# Redesigning a minibinder for a Bradyrhizobium SgcJ/EcaC family oxidoreductase

The target is an SgcJ/EcaC family oxidoreductase from an unclassified Bradyrhizobium, possibly just one domain of it.

Target sequence: MSDRTSAPEQLAHHAIGALLDDIKTAWAASDADRMAQAFAEDAIFVPFNGARLVGRAAIAEFHARPFATALQGSRLLVDLVDIRLLAETLYLVATSGGPALRGESTAPQATQSYIVRDLGDRWTILFFQNTPVRALPGASG

Starting binder: DLEDYLPRMSPERREVVLRFRDRLEAAAADGDPDAITAEEAQSALRRAGKGSKDAYFAVAFLLFLYLYFGRRR

The predicted pose of the binder on its target:
């Protein structure tokens, strides 16, 4: 290996990257059910609006209608910012990005946080939160 | 909800957002499931998002409510 990361860290980086690639591929195909497969059956998903979705069915339903309209033909931009081992088989992942609409090369700034589990034969997201980057309010909002 | 976004944007951006809210209310009243096309939804996001993340997410929030509740007024 030519970089300075340990072998276990390189394996985690690769597996998490593959998981994110699966999500991006499903997004590009407007396939909400496929995208939701990256998540655990009881995963907690907090989208940009602060809702709390629990489970693959809720995650898929949240994305299905937007994939047919506002997000049709969009690409999910994902920049991996950090991966940290929290405990045996458990990782904190940070990304930045969001959906680039058809024909656009950028997306509005947002930060994503994930808790990811290594199950041995697969990696899965237990928790996801998407937070738009907003300026702090002044003295009153 | 929409009030979480409006104070953070310029009057110009606020007008864009509120005009789209009115468009969505009319579409909901029309009863046509195809009243808001993908192209129109994306154009609204692009127009609102010119220089304003708050306006972009306000439009995204309005689209979410329209798509799932159809109660935009």
């Amino acid at each position: 290996m030519s970089d300075r990361t340990s072998a276990p860290e390189q394996l985690a980086h690769h597996a998490i990257g593959a998981l994110l690639d699966d999500i991006k591929t499903a997004w590009a195909a407007s396939d909400a059910d496929r995208m939701a497969q990256a998540f655990a059956e009881d995963a907690i998903f907090v989208p940009f609006n602060g809702a709390r979705l629990v489970g693959r069915a809720a995650i898929a339903e949240f994305h299905a209608r937007p994939f047919a309209t506002a997000l049709q033909g969009s690409r999910l931009l994902v920049d991996l910012v950090d991966i940290r081992l929290l405990a045996e088989t458990l990782y904190l992942v940070a990304t930045s990005g969001g959906p680039a609409l058809r024909g656009e090369s950028t997306a509005p700034q947002a930060t994503q946080s994930y808790i990811v589990r290594d199950l041995g034969d697969r990696w899965t997201i237990l928790f996801f939160q998407n937070t738009p980057v907003r300026a702090l309010p002044g003295a009153s909002g | 909800d929409l009030e979480d976004y409006l104070p953070r944007m310029s009057p110009e951006r606020r007008e864009v957002v509120l005009r789209f809210r009115d468009r969505l209310e009319a579409a909901a009243a029309d009863g046509d499931p195809d009243a808001i096309t993908a192209e129109e939804a994306q154009s609204a996001l692009r127009r609102a998002g010119k220089g304003s993340k708050d306006a972009y997410f306000a439009v995204a929030f309005l689209l979410f409510l329209y798509l799932y509740f159809g109660r935009r007024r």

Every structure and binding effect described here is computed rather than measured.

## A41V and Q42T

In the binder's third helix, A41 rests on the target's A70. Its neighbor Q42 lies against target A70 and L101 and hydrogen-bonds to the backbone of A70 and Q72.

Against the starting design, this mutant is predicted to bind more weakly. It has no reliable pose, though threonine may be too short to reproduce glutamine's bonds.

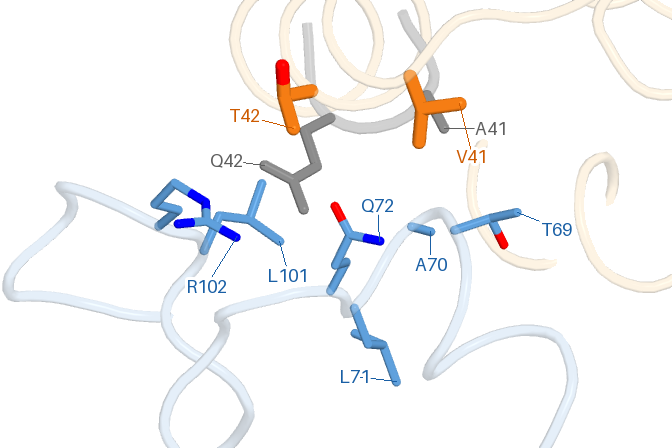
A41V and Q42T laid onto the earlier pose near target A70, Q72 and L101, with old side chains gray, new ones orange and target residues blue. These views use one predicted model apiece and draw its polar contacts as dashes; the description keeps to bonds found in a majority of the models.

## Q42R and Y56N

Binder Q42 changes again, along with Y56, a fourth-helix residue that leans on target P108.

The result is a large predicted loss of binding. The mutant cannot be placed with confidence. Giving up both glutamine's amide and the ring against proline could explain it.

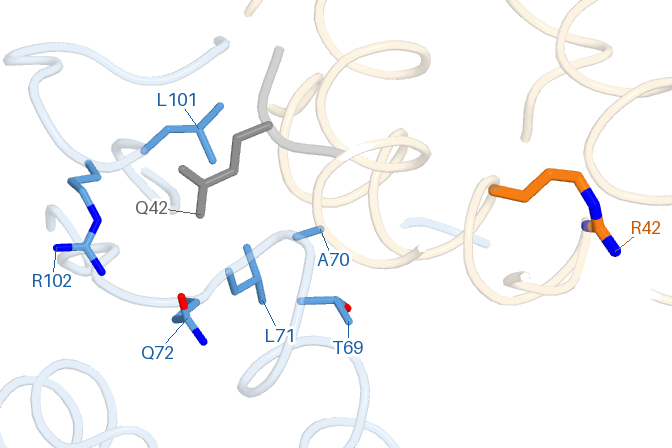
Q42R laid onto the earlier pose beside target A70, Q72 and L101.

## P7R and R13Q

Neither P7, in a binder loop, nor R13, in the second helix, keeps steady contact with the target.

With these substitutions, predicted affinity holds about level. The new residues make no lasting contact either, which probably explains why. The starting design stays.

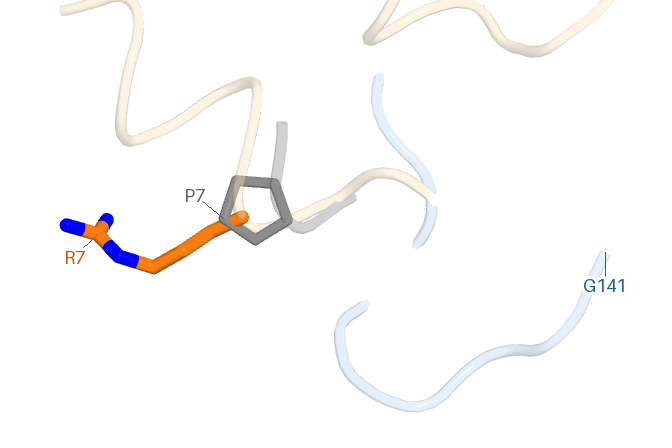
P7R shown with target G141.

## Q42S and L67Q

Along with Q42, this mutant replaces L67, which in the binder's fourth helix touches target R65, P66 and T69 and hydrogen-bonds to R65 through its backbone.

Compared with the starting design, it is predicted to bind far more weakly. No clear pose emerges. Serine has little reach, and glutamine may cover the proline less well than leucine.

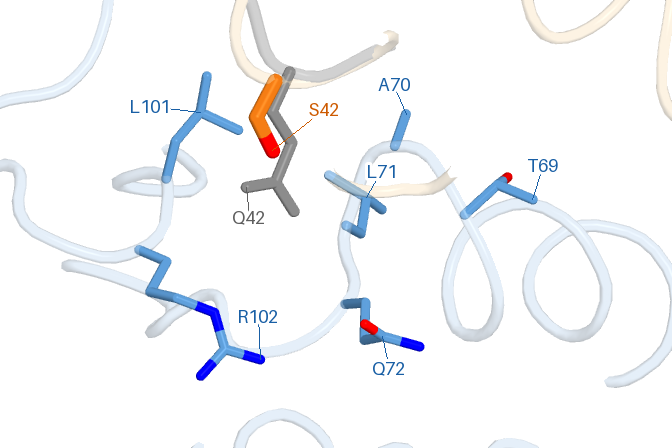
Q42S laid onto the earlier pose near target T69, A70 and Q72.

## Y56A and L67Y

Here binder Y56, on target P108, changes together with L67, on target R65, P66 and T69.

The calculation gives a loss of binding, and the pose is uncertain. Alanine would leave P108 less covered, while tyrosine may fit leucine's spot poorly.

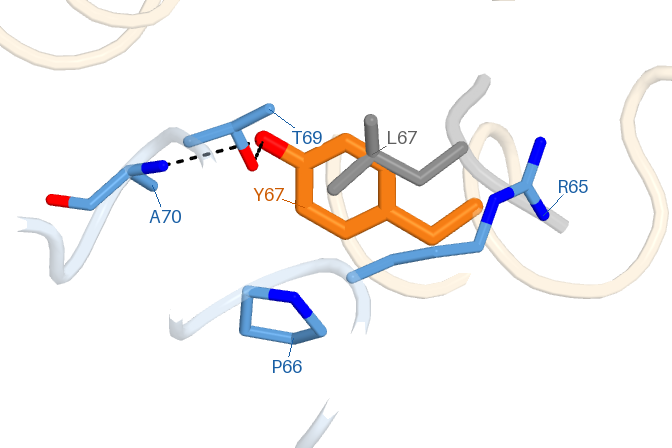
L67Y beside target R65, P66 and T69.

## D4E, Q42L and K53R

Binder D4, in the first helix, makes a backbone hydrogen bond to target R134, and K53, in the fourth, grazes target Q109 and V133. Both change alongside Q42.

Put these in, and predicted affinity falls steeply, with no dependable pose. The D4E and K53R substitutions preserve charge, so suspicion falls on leucine, whose side chain cannot make Q42's hydrogen bonds.

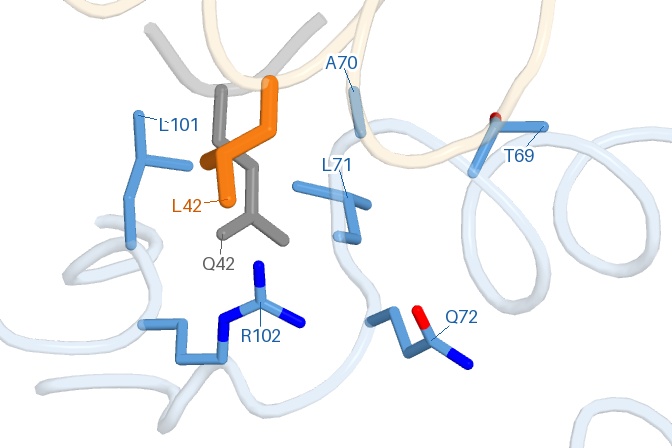
Q42L near target A70, Q72 and L101.

## F61D and Y68H

Both positions lie in the binder's fourth helix. F61 only brushes target F48 and N49, while Y68 lies against target E61, F62, R65 and P66, hydrogen-bonding to the backbone of E61 and F62.

This mutant is predicted to bind tighter than the start and becomes the best design so far. Binder D61 remains marginal, H68 keeps just the packing on target F62, and Q42 gains a bond to the target's T69 backbone. These contacts don't readily explain the gain.

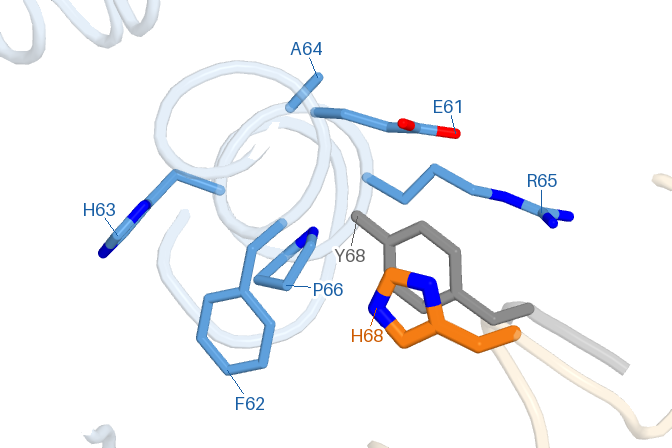
Y68H beside target E61, F62, R65 and P66.

## I36Q and K53H

Binder I36, in a loop, skims target T69, and K53 now hydrogen-bonds to target Q109.

Binding shows a predicted loss relative to the best design so far. Q36 makes no steady contact, and H53 sits on target P108 and Q109 without the hydrogen bond. Binder T37 and F57 gain packing, but Y5, R8 and R46 lose contacts with target R134, A135 and L101, respectively, which may outweigh it.

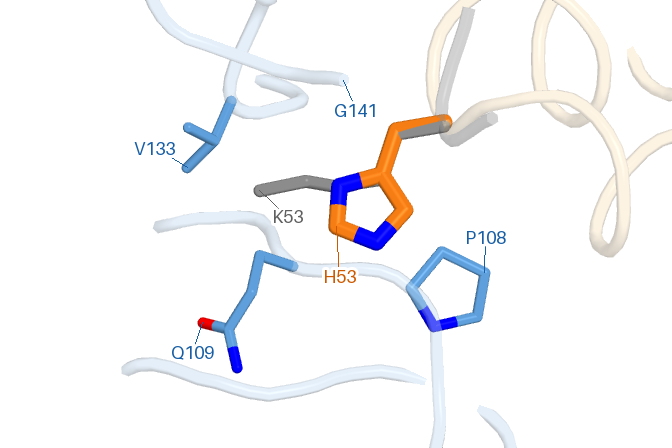
K53H near target P108, Q109 and V133.

## Q42R and F64D

Binder Q42 bonds to the backbone of target T69, A70 and Q72. F64, in the binder's fourth helix, lies against target N49 and F62.

With both replaced, predicted affinity drops sharply and no convincing pose forms. Aspartate probably suits the aromatic F62 poorly. Every mutant lacking Q42 has also lost ground, although none changes it alone.

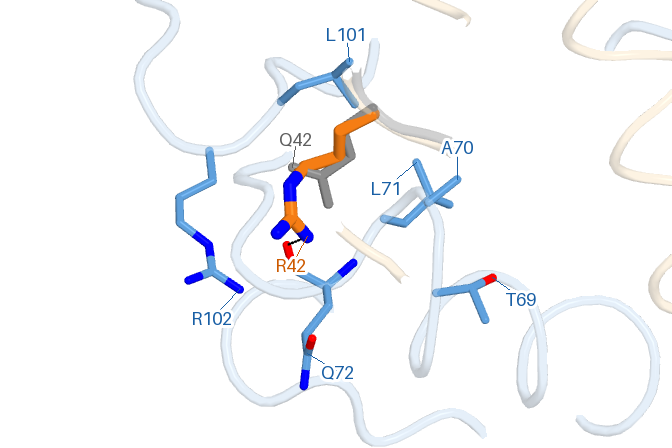
Q42R beside target T69, A70 and Q72.

## D54E and F64M

Binder D54, in the fourth helix, is only loosely in touch with target R134 and A135. It changes with F64, the partner of target N49 and F62.

This mutant and the best design so far are predicted to bind about equally, so it is not kept. E54 stays peripheral, while M64 nestles against target F48, F62 and P66. Flexible, nonpolar methionine seems a workable substitute for the ring.

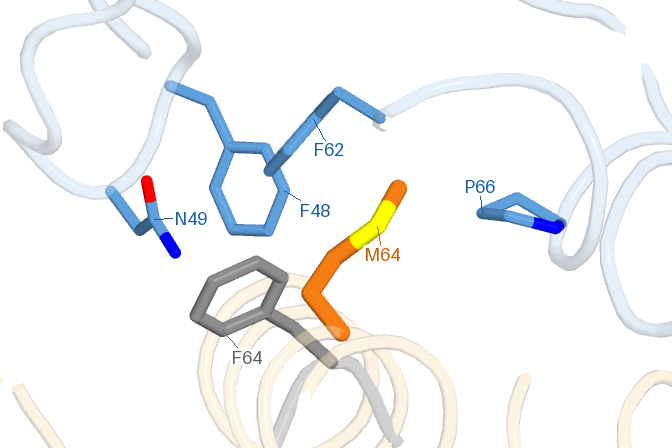
F64M among target F48, N49, F62 and P66.

## K53S and R71A

Binder K53 hydrogen-bonds to target Q109, while R71, in the binder's tail, has no steady partner.

The computed result is near parity, and neither substitution carries forward. S53 loses the bond, and A71 just grazes target R65. Gains elsewhere, including binder F57 on target F48 and L63 on target A70, may offset the contacts lost.

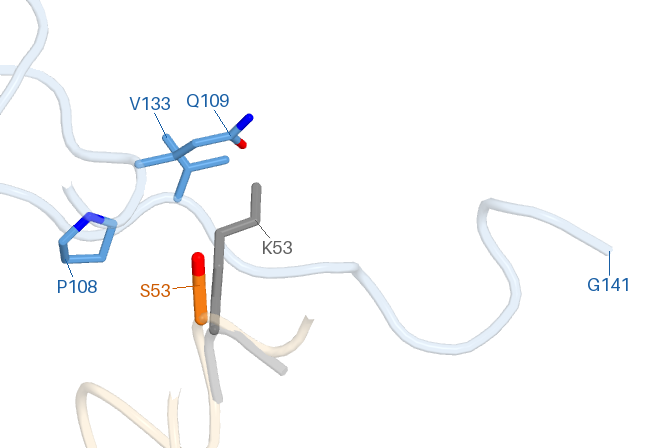
K53S near target P108, Q109 and V133.

## K53F and L63A

K53 is replaced again, this time with L63, a residue in the binder's fourth helix that scarcely reaches target A70.

Predicted affinity falls, and the pose is unresolved. Like histidine, phenylalanine may be an awkward ring to fit beside target Q109, but L63A could also contribute.

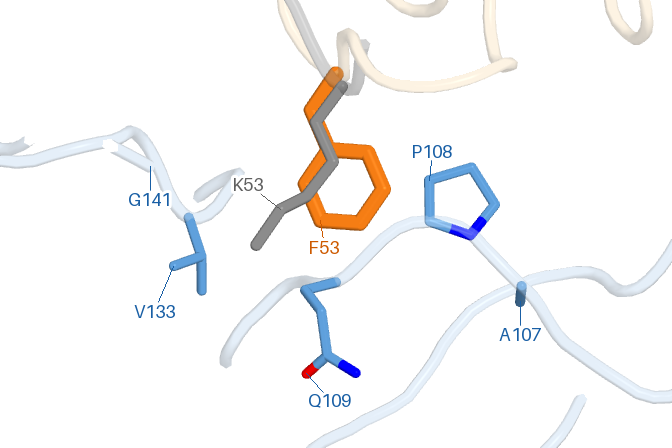
K53F near target P108, Q109 and V133.

## F57K and A60Q

On the binder's fourth helix, F57 covers target P108 and P132, and A60 touches target F48.

Against the best design so far, this mutant is predicted to bind much more weakly. There is no trustworthy pose, but charged and polar groups are likely poor partners for these nonpolar rings.

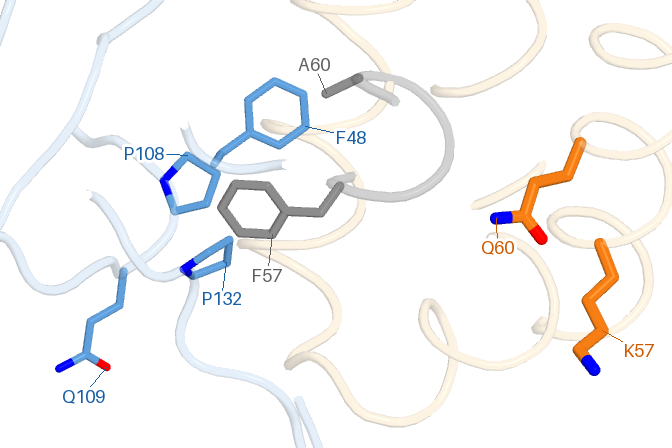
F57K and A60Q laid onto the earlier pose near target F48, P108 and P132.

## A41Q and Y56W

Binder A41 sits on target A70, and Y56 on target P108.

The outcome is a predicted gain, making this the best design so far. Q41 keeps its packing and adds hydrogen bonds to target T69 and the A70 backbone. W56 spans target P99 as well as P108, as a broad ring is well suited to do. Either substitution could be responsible, even though binder Q42 gives up its bond to A70 and its contact with L101.

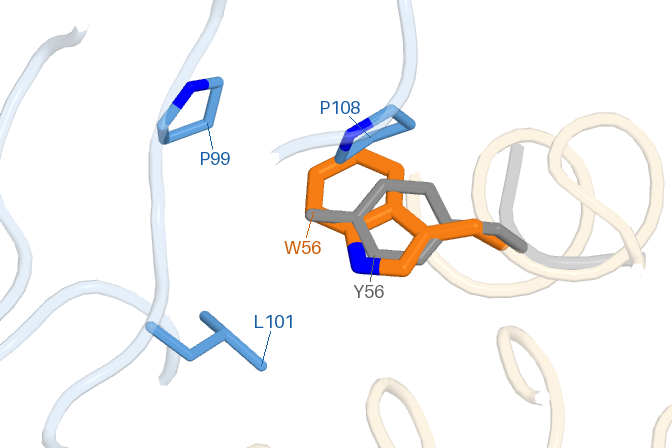
Y56W beside target P99, L101 and P108.

## L45M and L63F

L45, in the binder's third helix, meets target L101, while binder L63 sits at the fringe of target A70.

When these go in, predicted affinity falls a long way, leaving no reliable pose. Both remain hydrophobic, so shape may be the problem, either at the interface or within the binder's fold.

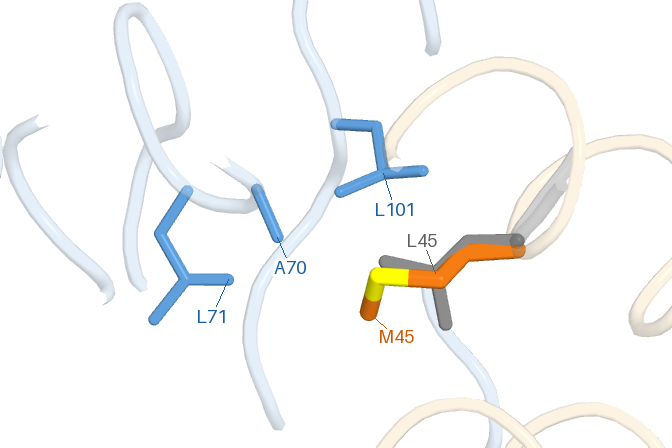
L45M near target A70, L71 and L101.

## Y5R and F57R

Y5, in the binder's first helix, lies along target R134 and hydrogen-bonds to it. Binder F57 contacts target F48, P108 and P132.

This mutant is predicted to bind far more weakly than the best design so far, and its placement is unclear. R5 could repel target R134, while R57, like lysine before it, would bring charge to a nonpolar patch.

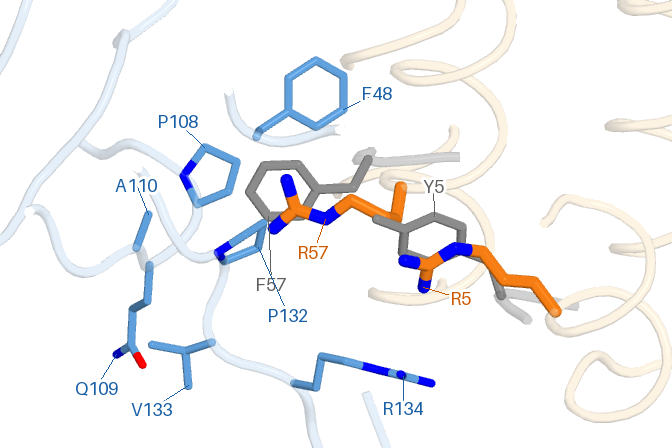
Y5R and F57R with target F48, P108, P132 and R134.

## K53N and F64M

Binder K53 now rests on target P108 and V133, and F64 on target N49 and F62.

Binding shows a large predicted gain, and this becomes the best design so far. N53 hydrogen-bonds to the backbone of target Q109 and V133, a job that suits its short amide. M64 again meets target F48, F62 and P66. Since F64M with D54E changed little, N53 is the likelier driver, though it is never tested alone.

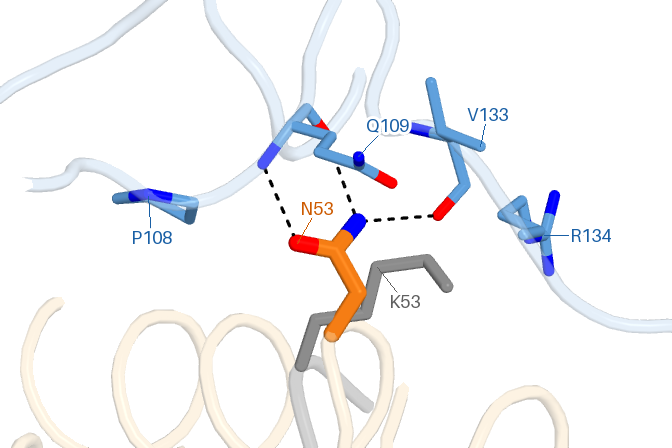
K53N beside target P108, Q109 and V133.

## E12A, A60L and R72V

Binder A60 touches target F48. E12, in the binder's second helix, and R72, in its tail, have no steady contacts.

With these substitutions, predicted affinity rises, and all three are kept. L60 packs against target F48 and binder D61 joins it there, while A12 and V72 make no lasting contact. A larger nonpolar side chain on that ring is a plausible cause, though not an isolated one.

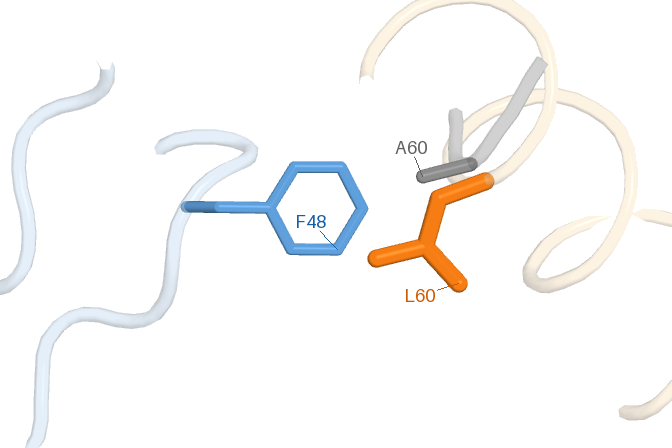
A60L beside target F48.

## The final design

That last mutant is the best overall, with a confidently modelled interface and far stronger predicted binding than the start. It carries E12A, A41Q, K53N, Y56W, A60L, F61D, F64M, Y68H and R72V.

Final binder: DLEDYLPRMSPARREVVLRFRDRLEAAAADGDPDAITAEEQQSALRRAGKGSNDAWFAVLDLLMLYLHFGRVR

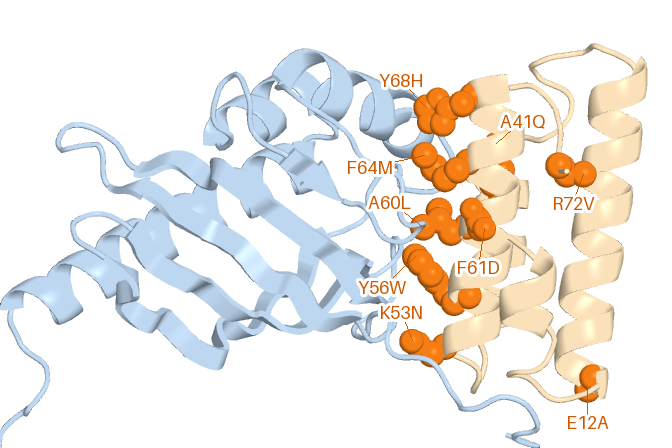
The final complex, with the target pale blue, the binder pale orange and side chains that differ from the start as orange spheres.

## What this target wants from a binder

The predictions favor a largely nonpolar face on the binder's fourth helix. That means tryptophan at 56 over target P99, L101 and P108, phenylalanine at 57 against F48, P108 and P132, and leucine at 60 on F48. Methionine or phenylalanine at 64 covers target F62, and leucine at 67 lies on R65 and P66. On the third helix, leucine at 45 meets target L101.

Around these, the models favor amides that reach the target's backbone: glutamines at binder 41 and 42 for target T69, A70 and Q72, and asparagine at 53 for Q109 and V133. The final model also has salt bridges from binder D4 to target R134 and from binder R46 to target E104.

The predictions argue against replacing binder Q42 or L67, shrinking the ring at 56, putting charge at 57 or 64, placing a ring at 53, or changing L45 and L63 together. Because the substitutions always came in groups, the evidence for any one position is indirect.